User: The target is adenylate kinase from a Chloroflexota bacterium, an enzyme that transfers phosphate between adenine nucleotides.

Target sequence: MTYAGHRLSTPPGRRRILLLVGPVGSGKGTQAEALSRQLGLQHLASGELFRRALREGTQLGERARSYMEHGDLVPDEITIEMFMAELARPEAAAGAILDGFPRTVAQAEALDATVAERGERIEKVISLEVPTEELVARAAGRRVCPTCGTPYHVSSDPPRVAGICDNDGTSLVQRDDDRPEVVRARLAKQVPPMLEVLAHYERAGIVAHIDGRGPAEQVTEAILRALTADVSAA

Starting minibinder, 80 residues: DDDDEIREDLEEIAEFFLRIFQRNLDRARRRGRGSRRERAAIARRFQRVLENIFEFFFPDNDLAYEFYQEIQRILEEYEQ

Here is the predicted structure of the unmutated complex.
């Protein structure tokens, strides 16, 4: 028996929307992929949204392109509309994990308002926390083949022969941007706005502060415990 | 394998970025604003656009960071 001519969609306000926040080198992308697989949520990476908008020539993509053509930043409203368009797709029926967005308080406020207009909310903000000196140390151990681009790490992902690319025998190099002073400068630029975003969500009591040190699997488990603890308490 | 697909997209985005930067330099020159100071100002503005595109939309992507660094070096030539 067919119900009255309609296939019901997932009701608004039932979807899980998670934010994943962390500096470069914190393992954010690895965790987003793992959580997406385990929770059945769509991983929405800001880079994918941007590439798709430009490639497809959508009205949103054309508006974004117009701003960039004049040397202007893309307005937050356009970025949020790209996210909301992806969230409206059937693949995101259970919800999504946002990676790389929001990055400023203004973006966070606009996202909150847009989500609330649809009867939904940000369930949790996951903050991956790795001390600056550990992020610097991780970068300092990186090596790259200048011929093929294959990355290595002197301790966590070494080549078979020290200093030599596995693919082509080229001597590996440490990129200038992996030097401690360069890494610190990059983090000094990323971290202050990130902390302001976290403070915004801390006032709502939805930030889970996760130790991002150690094996990726243990980090994933800590995140999952933080998410299920809230559900159990409700 | 996924790196090959992402590399092609990044090459297109990098070409787009350099094209719009050059267009802005040409527009300024046609309007009588092609001085060294004006070109440096355009380069500084496009530095922010570059950061928006590559770091904001492609955080933690080594390949994207390589494209960012290469274009950054190009912009720095104009800022001198």
């Amino acid at each position: 028996m067919t119900y009255a001519g309609h296939r019901l969609s997932t009701p608004p306000g039932r979807r899980r929307i998670l934010l994943l926040v962390g500096p470069v080198g914190s393992g954010k992308g690895t965790q987003a992929e793992a959580l997406s697989r385990q929770l059945g949520l769509q991983h929405l990476a800001s880079g994918e949204l941007f590439r798709r908008a430009l490639r497809e020539g959508t009205q949103l993509g054309e508006r974004a392109r117009s701003y960039m053509e004049h040397g202007d930043l893309v307005p937050d409203e356009i970025t949020i509309e790209m996210f909301m368009a992806e969230l409206a797709r059937p693949e995101a029926a259970a919800g999504a994990i946002l990676d790389g967005f929001p990055r400023t308080v203004a973006q966070a406020e606009a996202l909150d308002a847009t989500v609330a207009e649809r009867g939904e909310r940000i369930e949790k903000v996951i903050s991956l926390e790795v001390p600056t000196e550990e992020l610097v140390a991780r970068a300092a151990g990186r090596r790259v083949c200048p011929t093929c681009g294959t990355p290595y790490h002197v301790s966590s992902d070494p080549p078979r022969v020290a200093g030599i690319c596995d693919n082509d025998g080229t001597s590996l190099v440490q990129r200038d941007d992996d030097r401690p002073e360069v890494v610190r400068a990059r983090l000094a630029k990323q971290v202050p706005p990130m902390l302001e975003v976290l403070a915004h969500y801390e006032r709502a009591g939805i930030v889970a502060h996760i130790d991002g040190r150690g094996p990726a699997e243990q980090v994933t488990e800590a995140i999952l415990r933080a998410l299920t603890a809230d559900v159990s308490a409700a | 394998d996924d790196d090959d697909e992402i590399r092609e997209d990044l090459e297109e985005i990098a070409e787009f970025f350099l094209r719009i930067f050059q267009r802005n330099l040409d527009r300024a020159r046609r309007r009588g604003r092609g001085s060294r100071r004006e070109r440096a100002a355009i380069a500084r503005r496009f530095q922010r656009v570059l950061e928006n595109i590559f770091e904001f939309f492609f955080p933690d992507n080594d390949l994207a960071y390589e494209f960012y660094q290469e274009i950054q070096r190009i912009l720095e030539e104009y800022e001198q």

What site does the binder occupy?

Expert: All structures and outcomes here are computed predictions, not laboratory measurements. The binder's first two helices cover the target's hydrophobic Phe50, Leu54, Met68 and Leu73, bordered by Arg51, Arg55 and Glu69. The following loop and third helix reach the target's Val24, Arg142, Arg175 and Arg186. Each variant is compared with the parent, the best design so far.

User: What does the swap F58L do?

Expert: F58L ranks about level with the parent and is not kept. In the binder's loop, Phe58 rests against the target's Gly47 and Arg51. The smaller leucine retains only Arg51, which seems sufficient in this background.

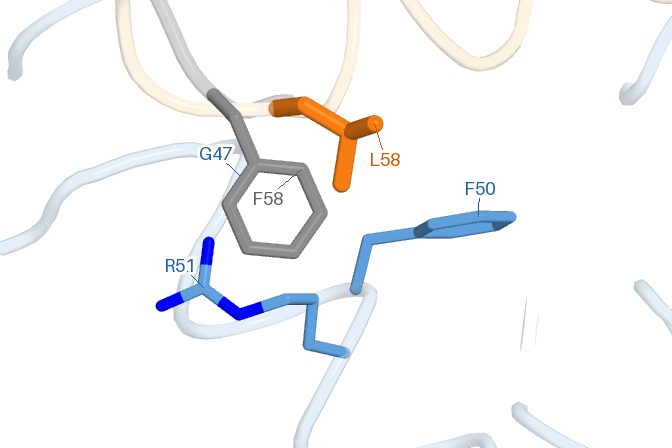
F58L beside target Gly47, Phe50 and Arg51, with the old side chain gray, the new one orange and target residues blue. Dashes in these pictures mark polar contacts in a single prediction; some don't hold up in repeat predictions, and the text doesn't count them.

User: And D60L?

Expert: D60L scores below the parent. The binder's loop residue Asp60 touches target Val24 and hydrogen-bonds to the backbone of Gly25. With leucine, the binder cannot be placed reliably. A hydrocarbon side chain cannot make that bond, which may explain the drop.

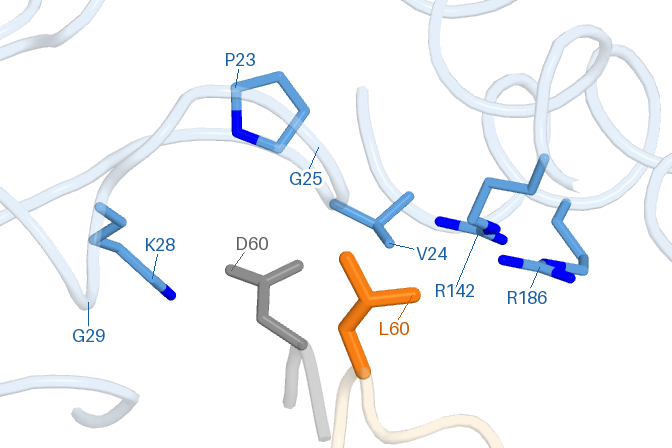
D60L with nearby target residues, including Val24, Gly25 and Lys28.

User: How does E55Q fare?

Expert: E55Q ranks higher and becomes the parent. On the binder's second helix, Glu55 only grazes target Arg103, whereas Gln55 makes a backbone hydrogen bond with it. Binder Phe57 also gains contact with target Thr79, and binder Asp60 bonds to the backbone of target Val24. Removing the charge may let this stretch settle more closely.

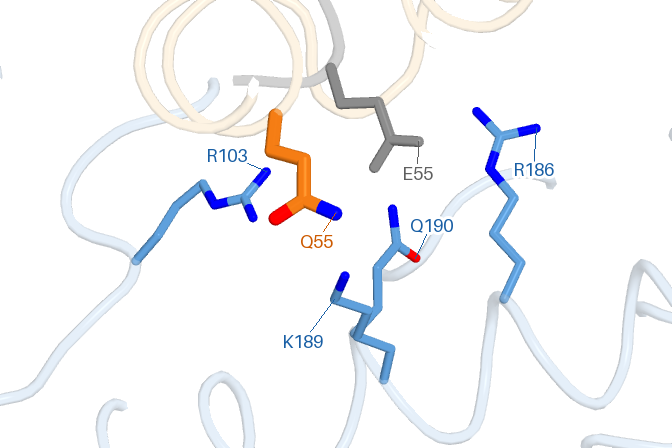
E55Q among target Arg103, Arg186, Lys189 and Gln190.

User: What about N52V?

Expert: N52V falls far below the parent. Asn52, on the binder's second helix, lies against target Leu73 and hydrogen-bonds to the backbone of Val74. The valine variant has no dependable placement. Valine lacks the amide for that bond, and its branching suits helices poorly, so both may contribute.

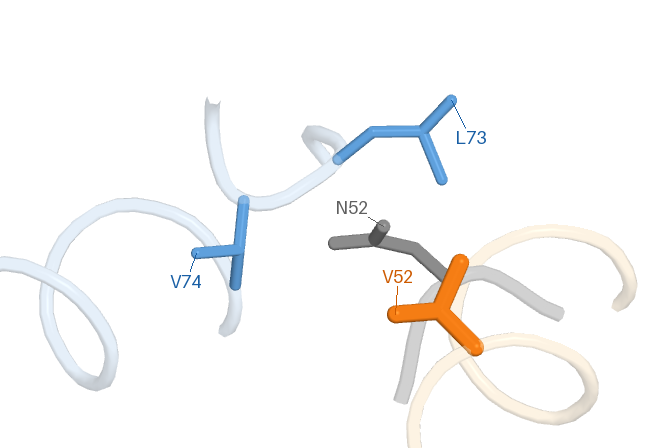
N52V beside target Leu73 and Val74.

User: What happens with I6T?

Expert: I6T scores about the same, so the parent stays. Ile6, on the binder's first helix, just brushes target Arg51, and threonine makes no lasting contact. Binder Phe57 and Phe58 lose contact with target Thr79 and Arg51 respectively, apparently at little cost.

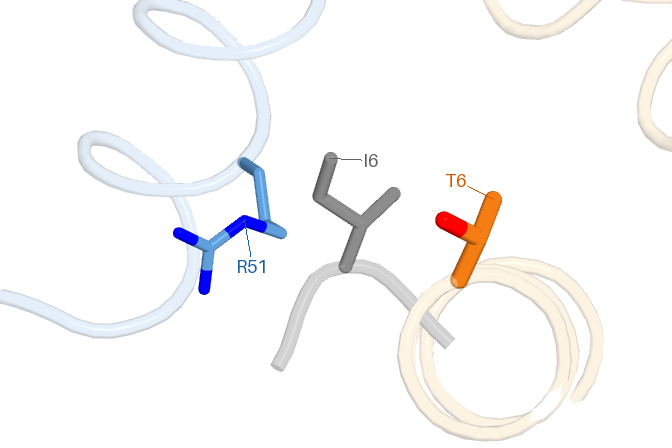
I6T near target Arg51.

User: And N52Q?

Expert: N52Q scores far above the parent and is carried forward. The binder's Gln52 preserves the contact with target Leu73 and the bond to the Val74 backbone, and now also nestles against Val74. Its extra methylene probably improves the fit while retaining the amide that valine lacks.

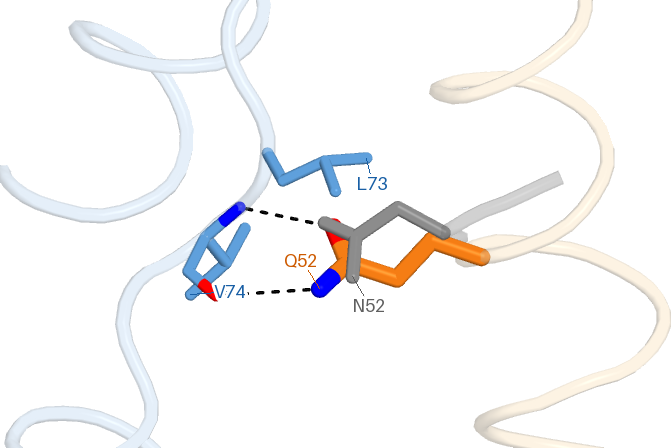
N52Q beside target Leu73 and Val74.

User: What do F54Y, F56Q and Y65F do together?

Expert: With F54Y, F56Q and Y65F, the variant ranks higher, and all three join the parent. On the binder's second helix, Phe54 has no stable contact, but tyrosine adds a hydroxyl and hydrogen-bonds to target Arg186. Binder Gln56 gives up phenylalanine's packing against target Arg103, Thr104 and Gln107, keeps the backbone bond with Arg103 and adds one with Ser46. On the third helix, Phe65 meets target Asp177, Val182 and Arg186, just as tyrosine does.

Nearby, binder Pro59 gains a backbone bond to target Arg186, while binder Phe57 trades its bond to target Ser46 for packing. The new polar contacts may help, but no single swap can take the credit.

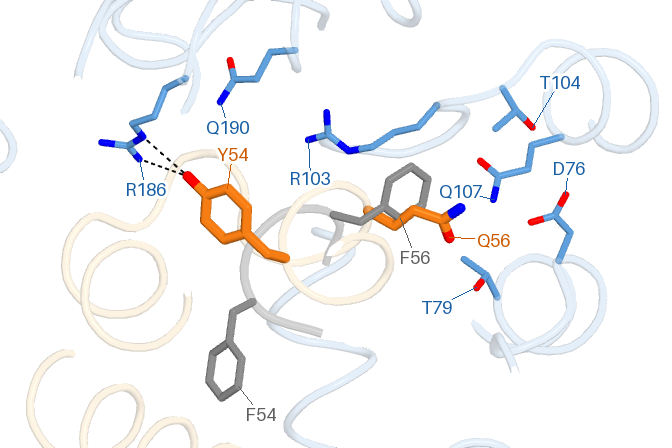
F56Q and F54Y with target residues including Arg103, Thr104, Gln107 and Arg186.

User: How about F16W, I20V and F58L?

Expert: F16W, I20V and F58L together rank far lower. On the binder's first helix, Phe16 spans target Arg65, Met68 and Glu69, while tryptophan keeps only Met68. Shortening binder Ile20 to valine loses target Met68 and keeps Glu69. Binder Phe58 now covers target Gly47, Phe50 and Arg51, but leucine hardly reaches Gly47. Binder Tyr54 also loses its hydrogen bond. Thinner packing at several places is a likely cause.

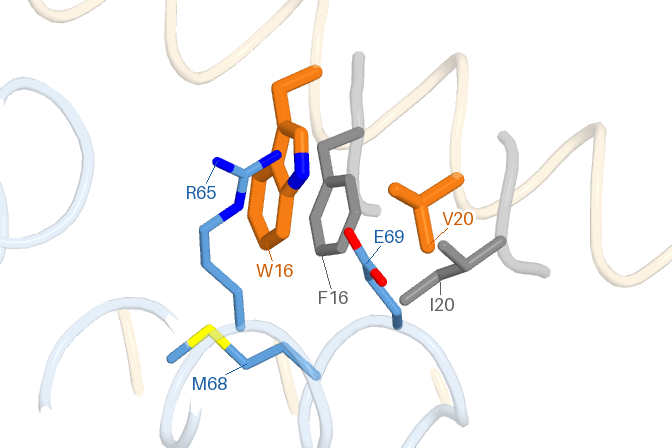
F16W and I20V beside target Arg65, Met68 and Glu69.

User: And I6E with F16W and F58L?

Expert: The I6E, F16W and F58L variant also scores far below the parent. Binder Ile6 touches target Arg51 in this parent, but glutamate finds no steady partner despite its complementary charge. Binder Trp16 again keeps only target Met68, and binder Leu58 merely skims target Gly47 and Arg103. The two shared swaps are suspects, though neither is tested alone in this parent.

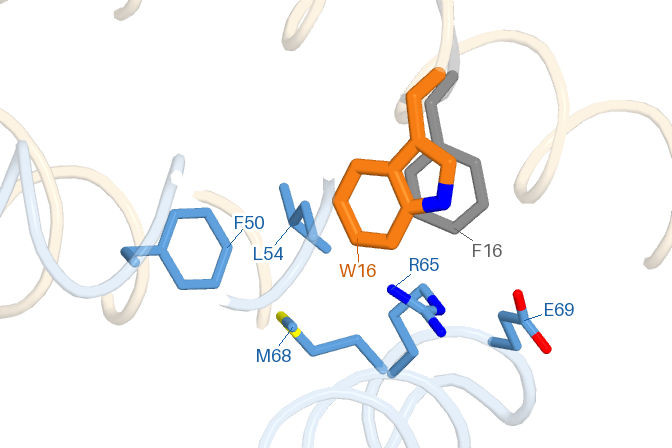
F16W among target Phe50, Leu54, Arg65, Met68 and Glu69.

User: What comes of D9N, N24R and E51Y?

Expert: D9N, N24R and E51Y put the variant far below the parent. On the binder's first helix, Asp9 forms salt bridges with target Arg51 and Arg55, whereas neutral asparagine only leans on Arg51. Further along, Arg24 loses asparagine's bond to the backbone of target Glu69. On the second helix, Tyr51 loses glutamate's salt bridge with target Lys189. These polar losses probably matter, though their shares cannot be separated.

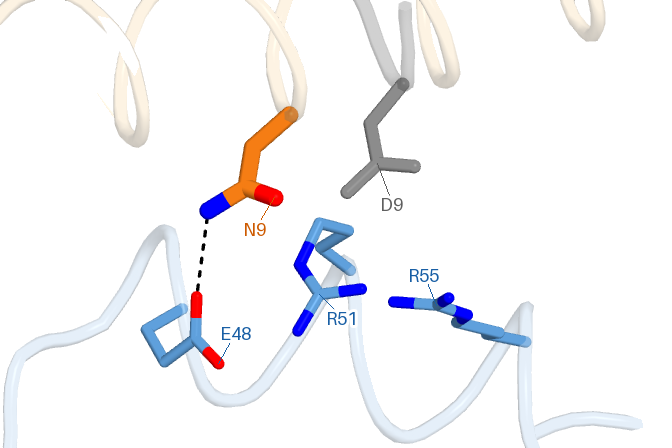
D9N near target Glu48, Arg51 and Arg55.

User: What does A14S do?

Expert: A14S ranks lower. Neither side chain at this first-helix position holds a target contact, so direct contacts do not explain it. Serine favors helices less than alanine and might shift the binder. Among several rearrangements, binder Gln56 loses its backbone bond with target Arg103.

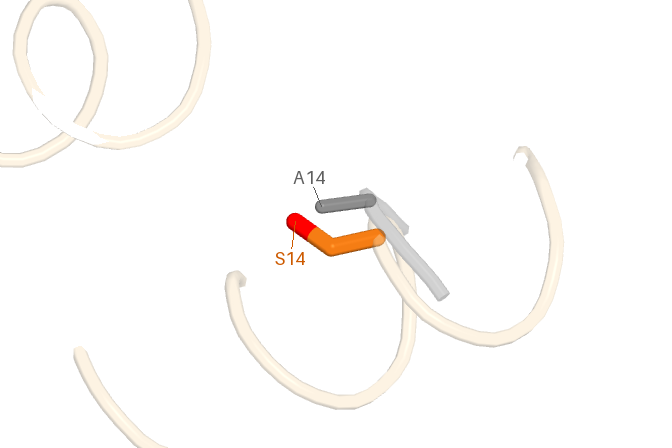
A14S, with no target residue close enough to be drawn.

User: And D9W?

Expert: D9W scores below the parent. The binder's Trp9 lies against target Arg51 and Leu54, but aspartate's salt bridges are gone, and binder Ile13 loses its contact with target Leu54. The large ring apparently cannot make up for the charge.

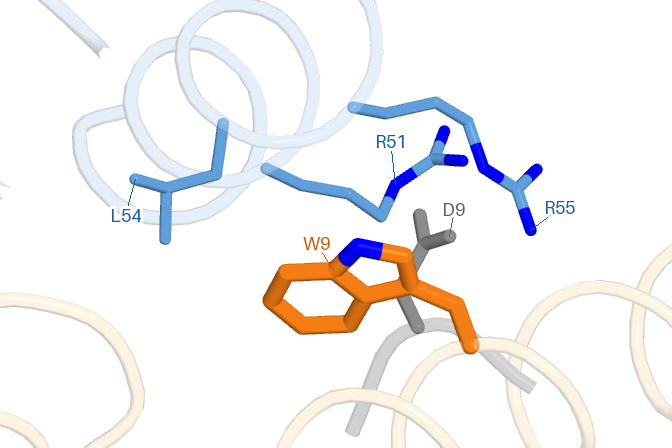
D9W beside target Arg51, Leu54 and Arg55.

User: How does D9V compare?

Expert: D9V ranks far lower than the parent. Valine still touches target Arg51 and Arg55 but cannot pair with their charges, and a new salt bridge from binder Glu5 to target Arg51 does not rescue it. Every replacement tried here fits a preference for an acidic side chain.

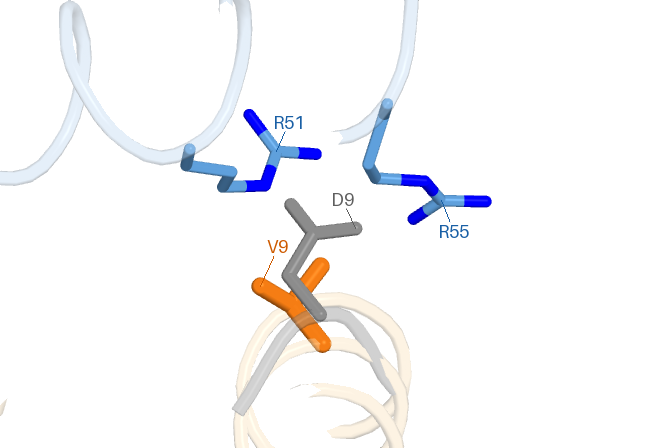
D9V beside target Arg51 and Arg55.

User: What about I13V?

Expert: I13V scores far below the parent. Ile13, on the binder's first helix, sits against target Leu54, while the shorter valine scarcely reaches Leu54 or Arg51. Binder Ile6, Asp9 and Gln56 lose contacts too, suggesting that isoleucine's reach helps seat the wider interface.

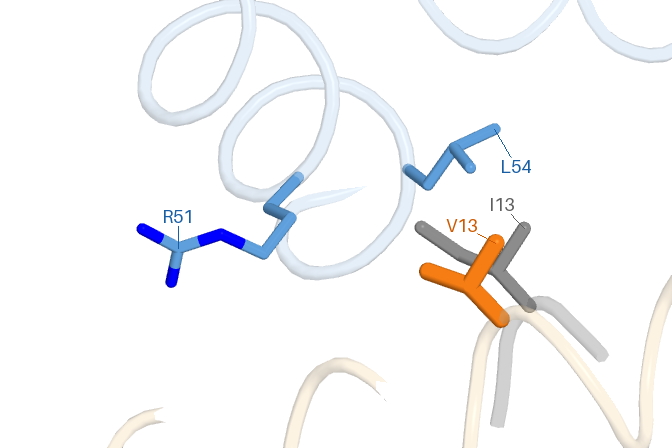
I13V near target Arg51 and Leu54.

User: And R45I, V49N and Q52M?

Expert: Combined, R45I, V49N and Q52M rank far lower. All lie on the binder's second helix. In the parent, Arg45 bonds to the backbone of target His70, binder Val49 fits against target Met68, Gly71 and Asp72, and binder Gln52 bonds to target Val74. The variant's placement is too uncertain to assign contacts. Removing hydrogen-bonding groups while making a packed position polar plausibly spoils the match to this target loop.

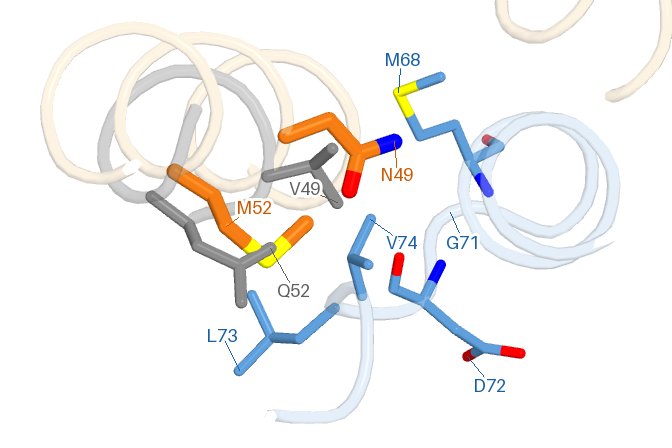
V49N and Q52M laid onto the parent's pose, beside target Met68, Gly71, Asp72, Leu73 and Val74.

User: Which design is best overall?

Expert: The one carrying N52Q, F54Y, E55Q, F56Q and Y65F. It ranks far above the start, with a confidently predicted interface.

Its sequence: DDDDEIREDLEEIAEFFLRIFQRNLDRARRRGRGSRRERAAIARRFQRVLEQIYQQFFPDNDLAFEFYQEIQRILEEYEQ

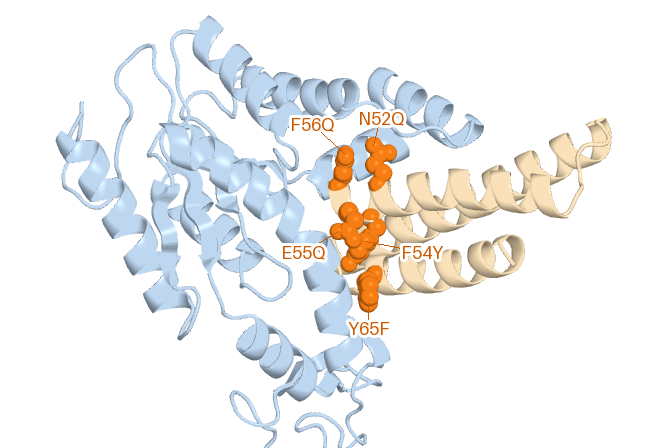
The whole final complex, with the target pale blue, the binder pale orange and side chains that differ from the start as orange spheres.

User: What does this target want from a binder?

Expert: The predictions favor a hydrophobic center with polar anchors. Binder Ile13, Phe16, Ile20, Val49, Ile53, Phe57 and Phe58 cover the patch around target Phe50, Leu54 and Met68. Single swaps support an acid at binder position 9, isoleucine at 13, alanine at 14, glutamine at 52 and 55, and aspartate at 60. Binder Tyr54, Gln56 and Phe65 are supported only as a group. Binder Glu51 and Asp62 pair with basic target residues, though neither is tested alone.

The predictions argue against removing the charge at position 9, shortening Ile13, putting hydrophobic side chains at 52 or 60, and combining tryptophan at 16 with leucine at 58.